User: The target is an immunoglobulin-like domain-containing protein from Bacteroidaceae.

Target sequence: MRAITFYLFSLSILLMGCTEKTAKDTKNIADADTTVICSSESVLAGFYNLGTTTQMKVIQGHYTPDSKLIFAVVLNPQHFRLSYGYDWTLEKWEKNKWIRPKMKVTEFVYSDELIGPISDFLCLQFPIEHYEIALGRYRILTSVDNDREEIKLSAEFEIK

Starting minibinder: MIEVYEFEEVVVISHIKGKRITYFIISRELYEKLLENGVDFEELKNNITEEELEEILKEVAKQ

Here is the predicted structure of the unmutated complex.
């Protein structure tokens, strides 16, 4: 099913993006053998304090309306083996509440669950290009799983 | 295969081989040192392993 990823980029004018998924009725099957890691030799330790709990932070706090992709890092001080499936949502702060921006396409495509290595960091990417983006305050919501429970993660950024 | 994403404070270098994706998140300062040392990411794009890339990053970071 590797053609689905290519298909999503080529045909996603009407369909879902490769890294976005909605509820189970739009879920596609992806290859569970894919491995995504942050290098242990990156500068991440110099930029982030790990703390004591699983958290997510974006690597840059501000972006422009032309930005296509948000990179984020999950801080993993307890060294869980984390799994995730690119199930995520974007929300914008408007009128004292978080709302979901309009998508440029009518549906997402989810990947299957992916398993990260046991490390201090897990790298994630969020293709926001599939949303209609205006200036403002945003957050990403996602979850990861540590074999026992779902861990809900969020991180804020600004488009200016 | 290598892709490079430049941000204000950091640079993300992705290395993709088959089903393995490795992200190297480095400072912009280190990235500039790599360029000054003659590292050409377009030349390396399909011609470097993850381990070779990691070794280059470590070597230049010591400078």
């Amino acid at each position: 099913m590797r053609a689905i990823t290519f298909y999503l980029f080529s045909l996603s004018i009407l369909l879902m993006g490769c890294t976005e998924k909605t509820a189970k009725d739009t879920k596609n099957i992806a290859d569970a053998d894919t491995t995504v890691i942050c290098s242990s030799e990156s500068v991440l330790a110099g930029f982030y304090n790990l703390g004591t709990t699983t958290q997510m932070k974006v690597i840059q706090g501000h972006y422009t309306p032309d930005s296509k992709l948000i990179f984020a890092v999950v801080l993993n001080p307890q060294h869980f083996r984390l799994s995730y499936g690119y199930d995520w949502t974007l929300e914008k702060w408007e009128k004292n509440k978080w709302i979901r921006p309009k998508m440029k396409v009518t549906e997402f495509v989810y990947s299957d669950e992916l398993i990260g290595p046991i490390s201090d960091f897990l790298c994630l990417q969020f293709p926001i290009e599939h949303y209609e983006i205006a200036l403002g305050r945003y957050r990403i919501l996602t979850s990861v799983d540590n074999d026992r429970e779902e861990i809900k993660l969020s991180a804020e950024f600004e488009i200016k | 295969m290598i892709e490079v994403y430049e941000f204000e404070e950091v640079v993300v270098i992705s290395h993709i081989k088959g089903k393995r994706i490795t992200y190297f998140i480095i400072s912009r300062e280190l990235y500039e040192k790599l360029l000054e040392n003659g590292v050409d990411f377009e030349e390396l794009k399909n011609n470097i392993t993850e381990e070779e890339l990691e070794e280059i990053l470590k070597e230049v970071a010591k400078q």

Expert: All structures and binding effects here are computed predictions, so experiments might show something different.

User: Binder Lys19, in a loop, forms salt bridges with target Asp31 and Asp33 and a backbone hydrogen bond with Thr35. Does K19R leave predicted affinity intact?

Expert: Yes, predicted affinity is intact. Arginine only grazes target Thr34 and Thr35, so the lost salt bridges probably contribute little. The starting design remains the parent sequence.

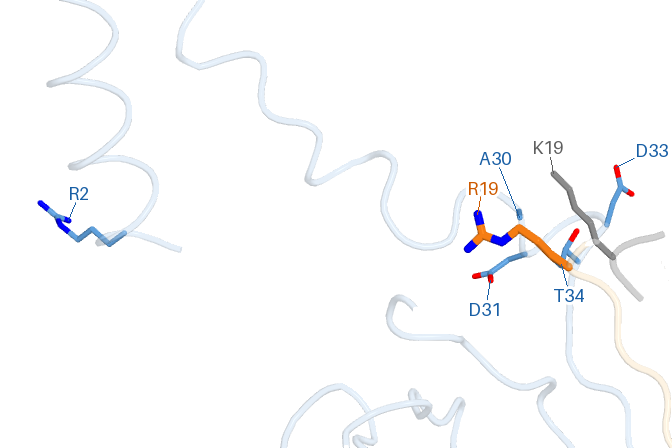
K19R near target Asp31, Asp33 and Thr34, with the old side chain gray, the new one orange and target residues blue. In every panel, a dashed line is a polar contact in that particular model; some don't hold up in repeat predictions, and the text doesn't count them.

User: Binder Ser27, on strand 3, rests against target Phe47. Does S27E undermine what the parent sequence already does well?

Expert: No, it is predicted to build on it, and this mutant becomes the parent sequence. Glu27 makes no lasting target contact. Binder Glu9 gains a backbone hydrogen bond to target Gln60 while some packing on Gln60 and Phe47 disappears, so the contacts do not clearly explain the gain.

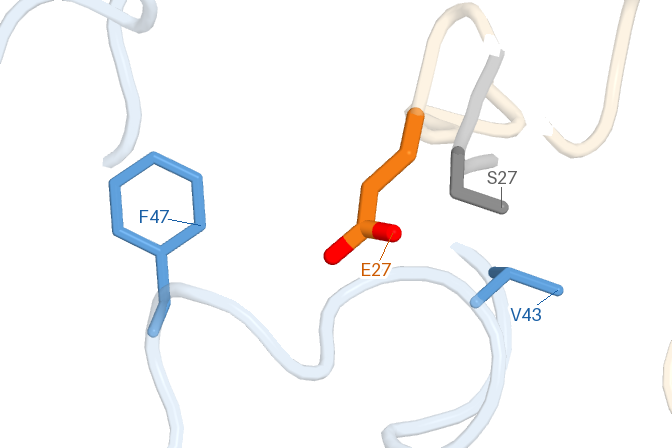
S27E beside target Val43 and Phe47.

User: Next door, binder Ile26 packs against target Val43. Predict the direction in which I26S shifts affinity.

Expert: Downward; modelled affinity drops. Serine has no stable contact with the target. A small polar side chain probably cannot replace the nonpolar surface that isoleucine supplies on this strand.

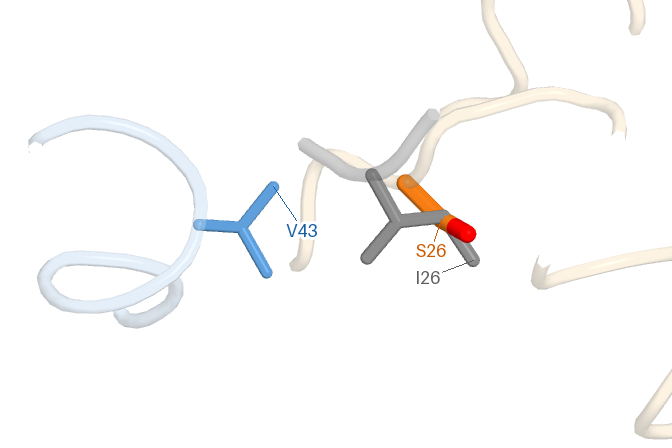
I26S beside target Val43.

User: Evaluate how I26L, at that same contact with target Val43, compares with the parent sequence.

Expert: It probably matches the parent sequence, which keeps Ile26. Leucine only brushes target Ser42, while binder Glu54 and Lys58 gain contact with target Glu41. Together with the serine mutant, this suggests that hydrophobic bulk matters more here than touching target Val43.

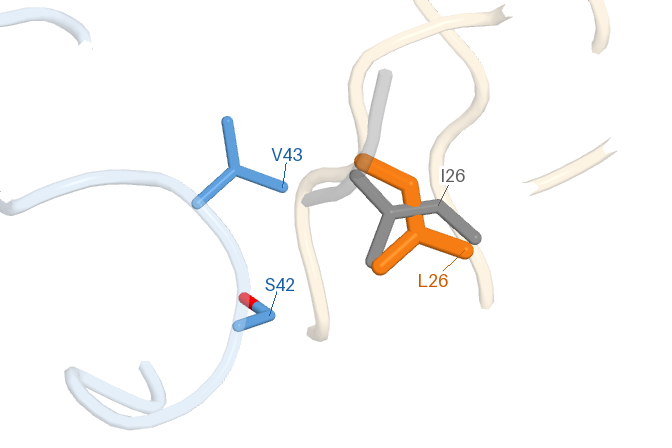
I26L with target Ser42 and Val43.

User: Binder Val10, on strand 2, touches target Ile59. Does the V10M mutant retain less predicted affinity than the parent sequence?

Expert: No, it is predicted to hold more, and V10M is carried forward. Methionine reaches both Phe47 and Ile59 of the target, and its backbone hydrogen-bonds to Gln60. The longer, flexible side chain probably spans this hydrophobic patch better than valine.

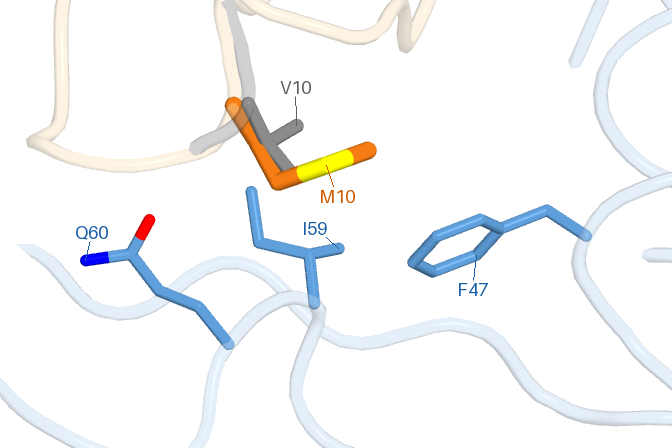
V10M with target Phe47, Ile59 and Gln60.

User: Binder Ile25, on strand 3, sits against target Leu44, Ile59 and Cys123. Would I25P be a gain or a loss for predicted binding?

Expert: Neither one in the predictions, so Ile25 stays. Of those contacts, proline keeps only target Leu44, and binder Glu9 and Met10 lose their hydrogen bonds to target Gln60. Proline often disrupts strands, but here its nonpolar ring may cover enough of the patch.

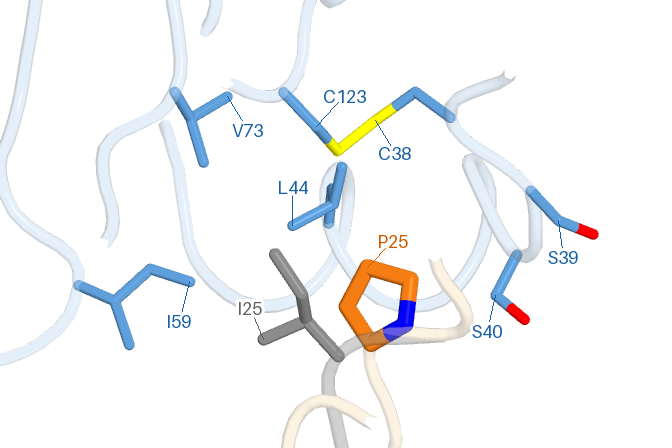
I25P among target Leu44, Ile59, Val73 and Cys123.

User: Binder Phe7, in a loop, contacts target Ile59, Gln60, Tyr63 and Phe71. Does F7G leave modelled affinity intact?

Expert: No, modelled affinity drops. Glycine scarcely reaches target Ile59, the binder shifts, and its Met10 loses target Phe47. The aromatic ring probably anchors this loop, whereas glycine leaves a gap and adds flexibility.

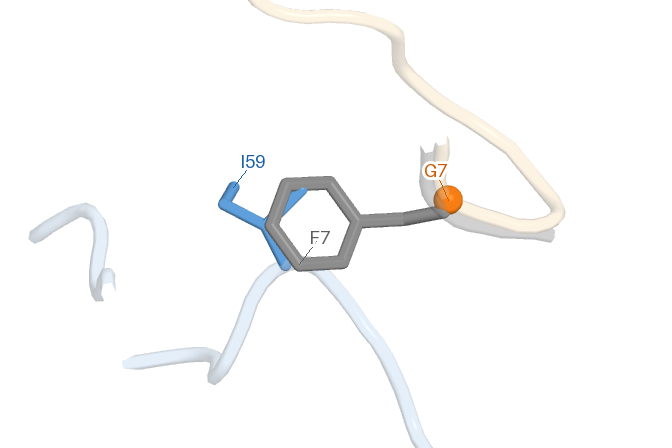
F7G near target Ile59, with the old binder overlaid on the new pose.

User: Binder Leu57, on helix 3, has no persistent target contact. Does L57E undermine what the parent sequence does well?

Expert: Yes, it is predicted to undermine it severely. Glutamate makes no lasting contact either, yet the binder moves and its Thr22 loses target Ser39. Direct contacts explain little here. Leucine may support the binder's own core, where a charge would be costly.

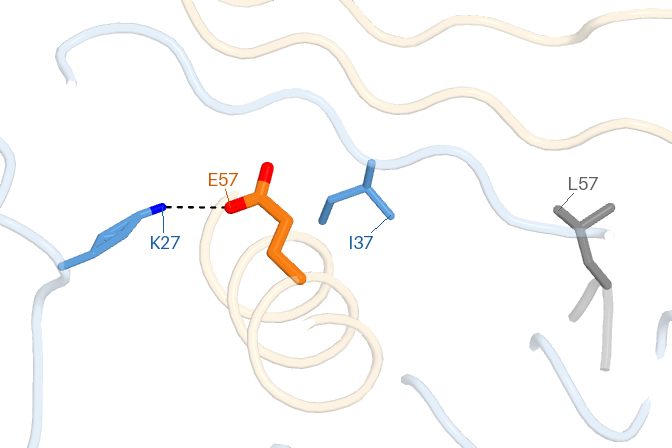
L57E with target Lys27 and Ile37, the old binder overlaid on the new pose.

User: Binder Val12, on strand 2, lies against target Phe71. Predict which way V12N shifts affinity.

Expert: Downward; predicted affinity falls sharply. The mutant has no reliable placement on the target, so its contacts cannot be read. Asparagine is close to valine in size, which suggests that its polar amide is the problem beside the aromatic ring.

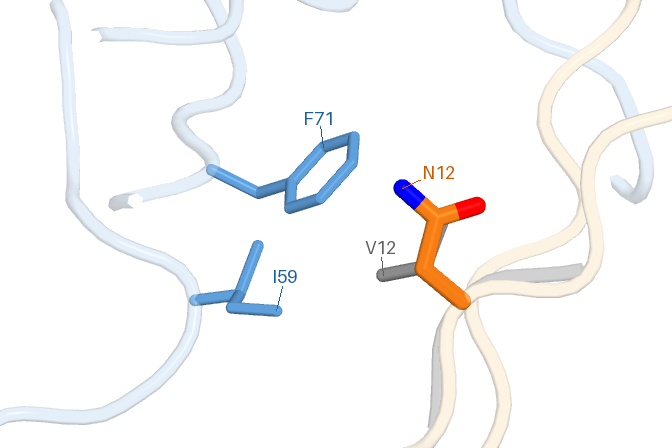
V12N overlaid on the parent sequence's pose, near target Ile59 and Phe71.

User: Evaluate I25K, which replaces the binder side chain touching target Leu44, Ile59 and Cys123.

Expert: It probably underperforms the parent sequence by a wide margin. No trustworthy bound arrangement emerges. Lysine would likely bury a charge among nonpolar residues, giving up water with no opposite charge to compensate.

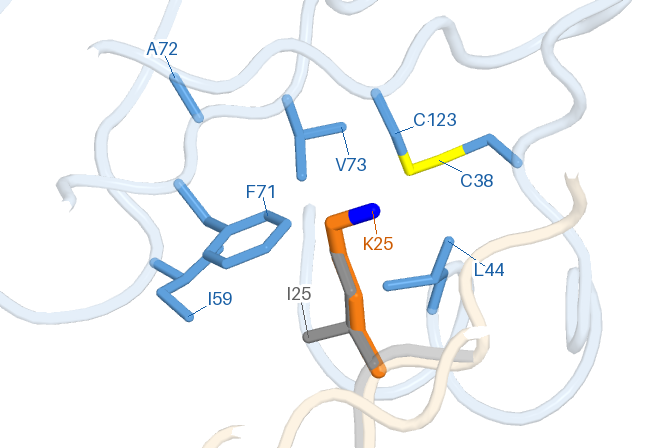
I25K overlaid on the parent sequence's pose, among target Leu44, Ile59, Phe71 and Cys123.

User: Binder Glu8, in a loop, only skims target Gln60. Does the E8F mutant retain less predicted affinity than the parent sequence?

Expert: Yes, it is predicted to retain far less, and its position on the target becomes uncertain. So light a contact does not explain the size of the loss. The loop may need a polar or charged residue here.

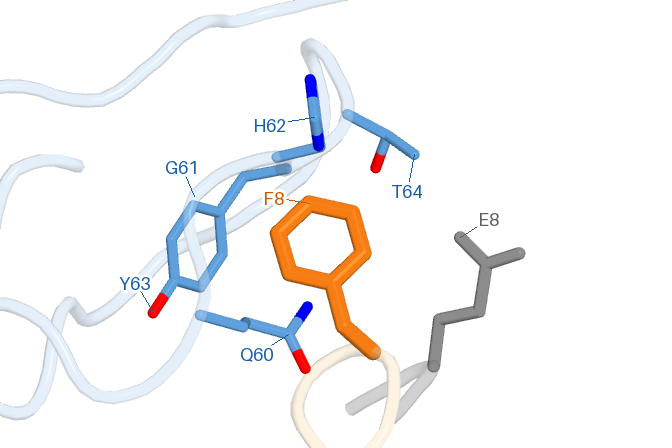
E8F overlaid on the parent sequence's pose, near target Gln60, His62 and Tyr63.

User: Back at binder Ile25, against target Leu44, Ile59 and Cys123, would I25S be a gain or a loss for predicted binding?

Expert: A large predicted loss, with no dependable binding geometry. Small, uncharged serine fares badly just as lysine does, while proline is tolerated. The shared requirement therefore seems to be nonpolar character.

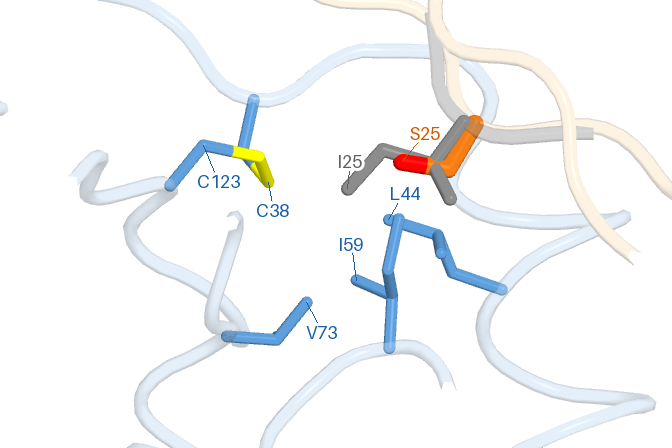
I25S overlaid on the parent sequence's pose, among target Leu44, Ile59 and Cys123.

User: Does V12M, at the binder's strand 2 contact with target Phe71, leave computed affinity intact?

Expert: No, computed affinity drops. Methionine still touches target Phe71, but binder Glu9 and Met10 lose their backbone hydrogen bonds to target Gln60. Its length may displace nearby residues. Taken with asparagine, this suggests a site for something both compact and nonpolar.

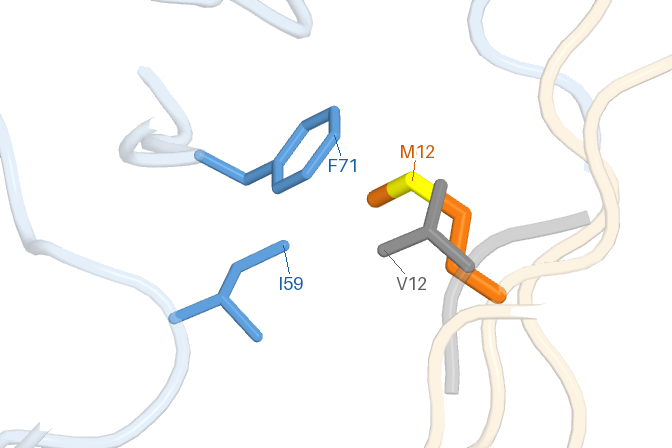
V12M beside target Ile59 and Phe71.

User: Binder Tyr23, on strand 3, contacts target Val36, Phe71 and Cys123, pairs its backbone with Ile37 and Ser39, and hydrogen-bonds to Gln125. Does Y23L undermine what the parent sequence does well?

Expert: No, it is predicted to build on it greatly, and Y23L joins the parent sequence. Leucine gives up the bond to target Gln125 but keeps the packing and backbone pairing. Binder Leu23 and Ile25 gain backbone hydrogen bonds to target Ser42, and binder Ile21 and Phe24 now meet target Val36 and Glu41, respectively. The smaller side chain probably lets the whole strand settle closer.

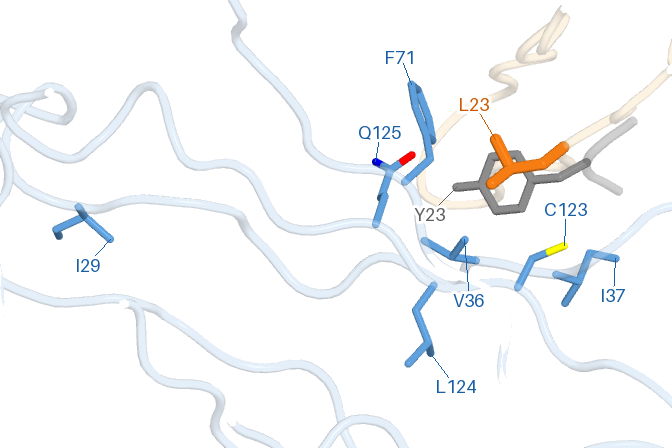
Y23L among target Val36, Phe71, Cys123 and Gln125.

User: Binder Leu23 now lies against target Val36, Phe71 and Cys123. Predict the direction in which L23F shifts affinity.

Expert: Downward; expected affinity drops steeply. Phenylalanine keeps those partners but loses the hydrogen bond to target Ser42, and binder Ile25 loses backbone pairing with target Val43. Like tyrosine, it may be too bulky for the strand to lie snugly.

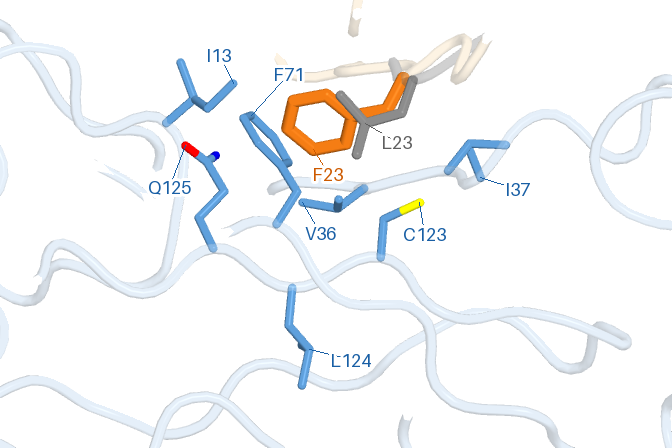
L23F among target Val36, Ile37, Phe71 and Cys123.

User: Binder Lys19 currently touches target Asp33 and pairs its backbone with Thr35. Evaluate K19S against the parent sequence.

Expert: It probably matches the parent sequence, so Lys19 stays. Serine loses target Asp33 but preserves the backbone bond to Thr35. As with arginine, the identity of this side chain seems to matter little.

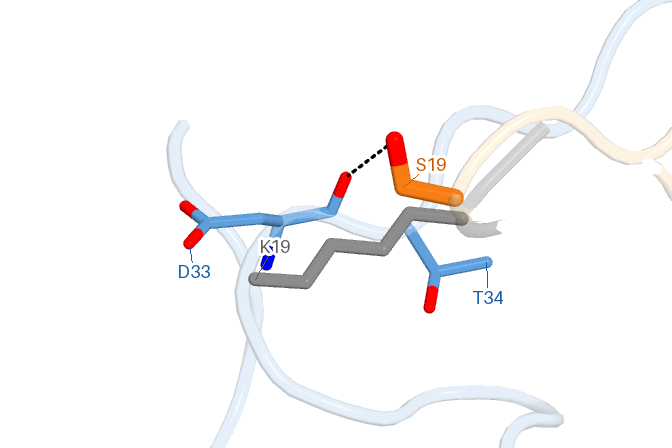
K19S near target Asp33 and Thr34.

User: Binder Tyr5, on strand 1, covers target Leu69 and Phe71. Does the Y5H mutant retain less predicted affinity than the parent sequence?

Expert: Yes, it is predicted to retain less. Histidine keeps target Phe71 but loses Leu69, and binder Leu23 loses target Ser42 and Cys123. The smaller, more polar ring probably covers this hydrophobic surface less well.

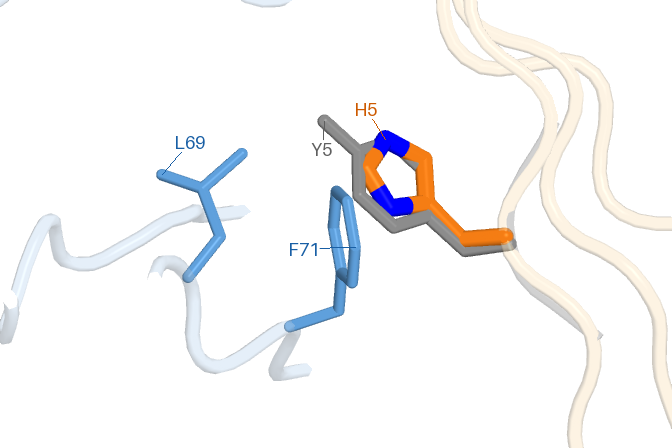
Y5H beside target Leu69 and Phe71.

User: Besides its hydrophobic packing, binder Leu23 bonds through its backbone to target Ile37, Ser39 and Ser42. Would L23P be a gain or a loss for predicted binding?

Expert: A large predicted loss. The binder shifts, proline only grazes target Thr35, Ile37 and Cys123, and binder Lys19 and Ile21 lose backbone bonds to the target. Proline lacks the amide hydrogen needed for strand pairing, so it probably unzips this stretch.

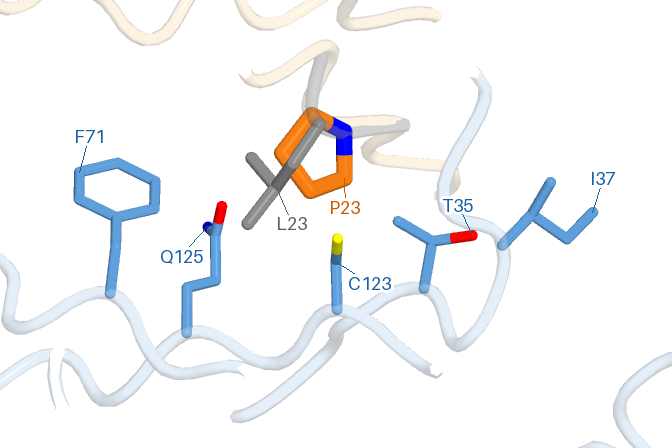
L23P near target Thr35, Ile37 and Cys123, with the old binder overlaid on the new pose.

User: Binder Glu9, in a loop, lightly brushes target Phe47. Does E9F leave predicted affinity intact?

Expert: Yes, predicted affinity is about the same, and Glu9 stays. Phenylalanine also makes only glancing contact with target Phe47. An added aromatic ring probably offers little unless it is positioned to pack.

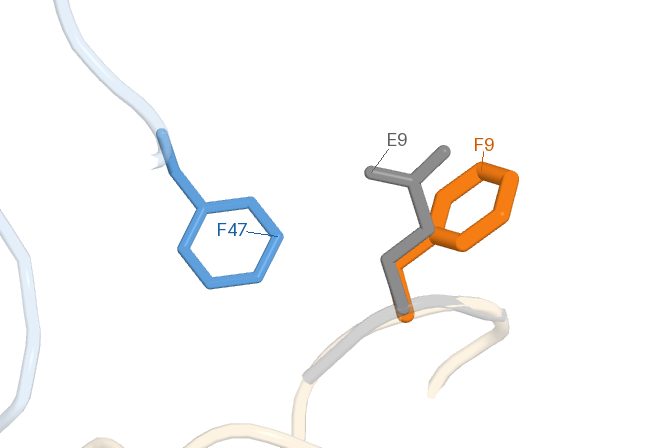
E9F beside target Phe47.

User: Which design comes out best overall?

Expert: The S27E+V10M+Y23L mutant, which is predicted to bind far better than the starting design and has a confidently modelled interface.

Final sequence: MIEVYEFEEMVVISHIKGKRITLFIIERELYEKLLENGVDFEELKNNITEEELEEILKEVAKQ

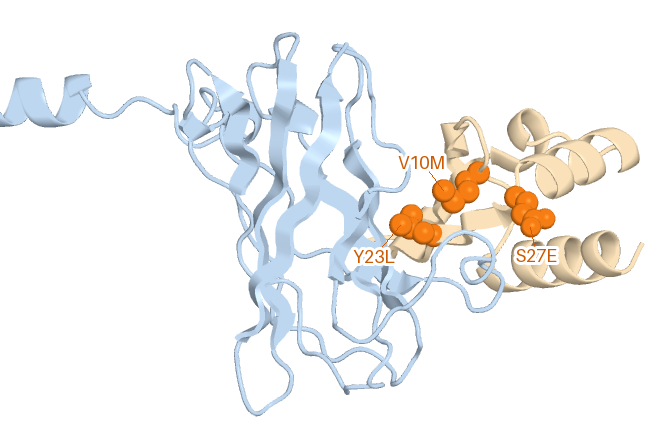
The whole complex, with the target pale blue, the binder pale orange and the side chains of S27E+V10M+Y23L as orange spheres.

User: What does this target want from a binder?

Expert: The predictions favor backbone pairing supported by well-fitted hydrophobic side chains. Binder Lys19, Ile21, Leu23 and Ile25 pair along target Thr35, Ile37, Ser39 and Val43. Binder position 23 does best with leucine against target Val36, Phe71 and Cys123, and much worse with tyrosine, phenylalanine or proline. Binder position 25 favors a nonpolar residue against target Leu44, accepting isoleucine or proline but not lysine or serine.

On the neighboring surface, the predictions favor the binder's aromatic Tyr5 and Phe7 around target Phe71, its compact Val12 against that same ring, and its longer Met10 spanning target Phe47 and Ile59. Shrinking those aromatics, or making binder position 12 polar or longer, is disfavored.

Binder positions 9 and 19 tolerate the mutations tried, but having little target contact does not make a position free to change. The predictions favor glutamate at binder positions 8 and 27, hydrophobic bulk at 26 and leucine over glutamate at 57, possibly because these residues shape the binder itself.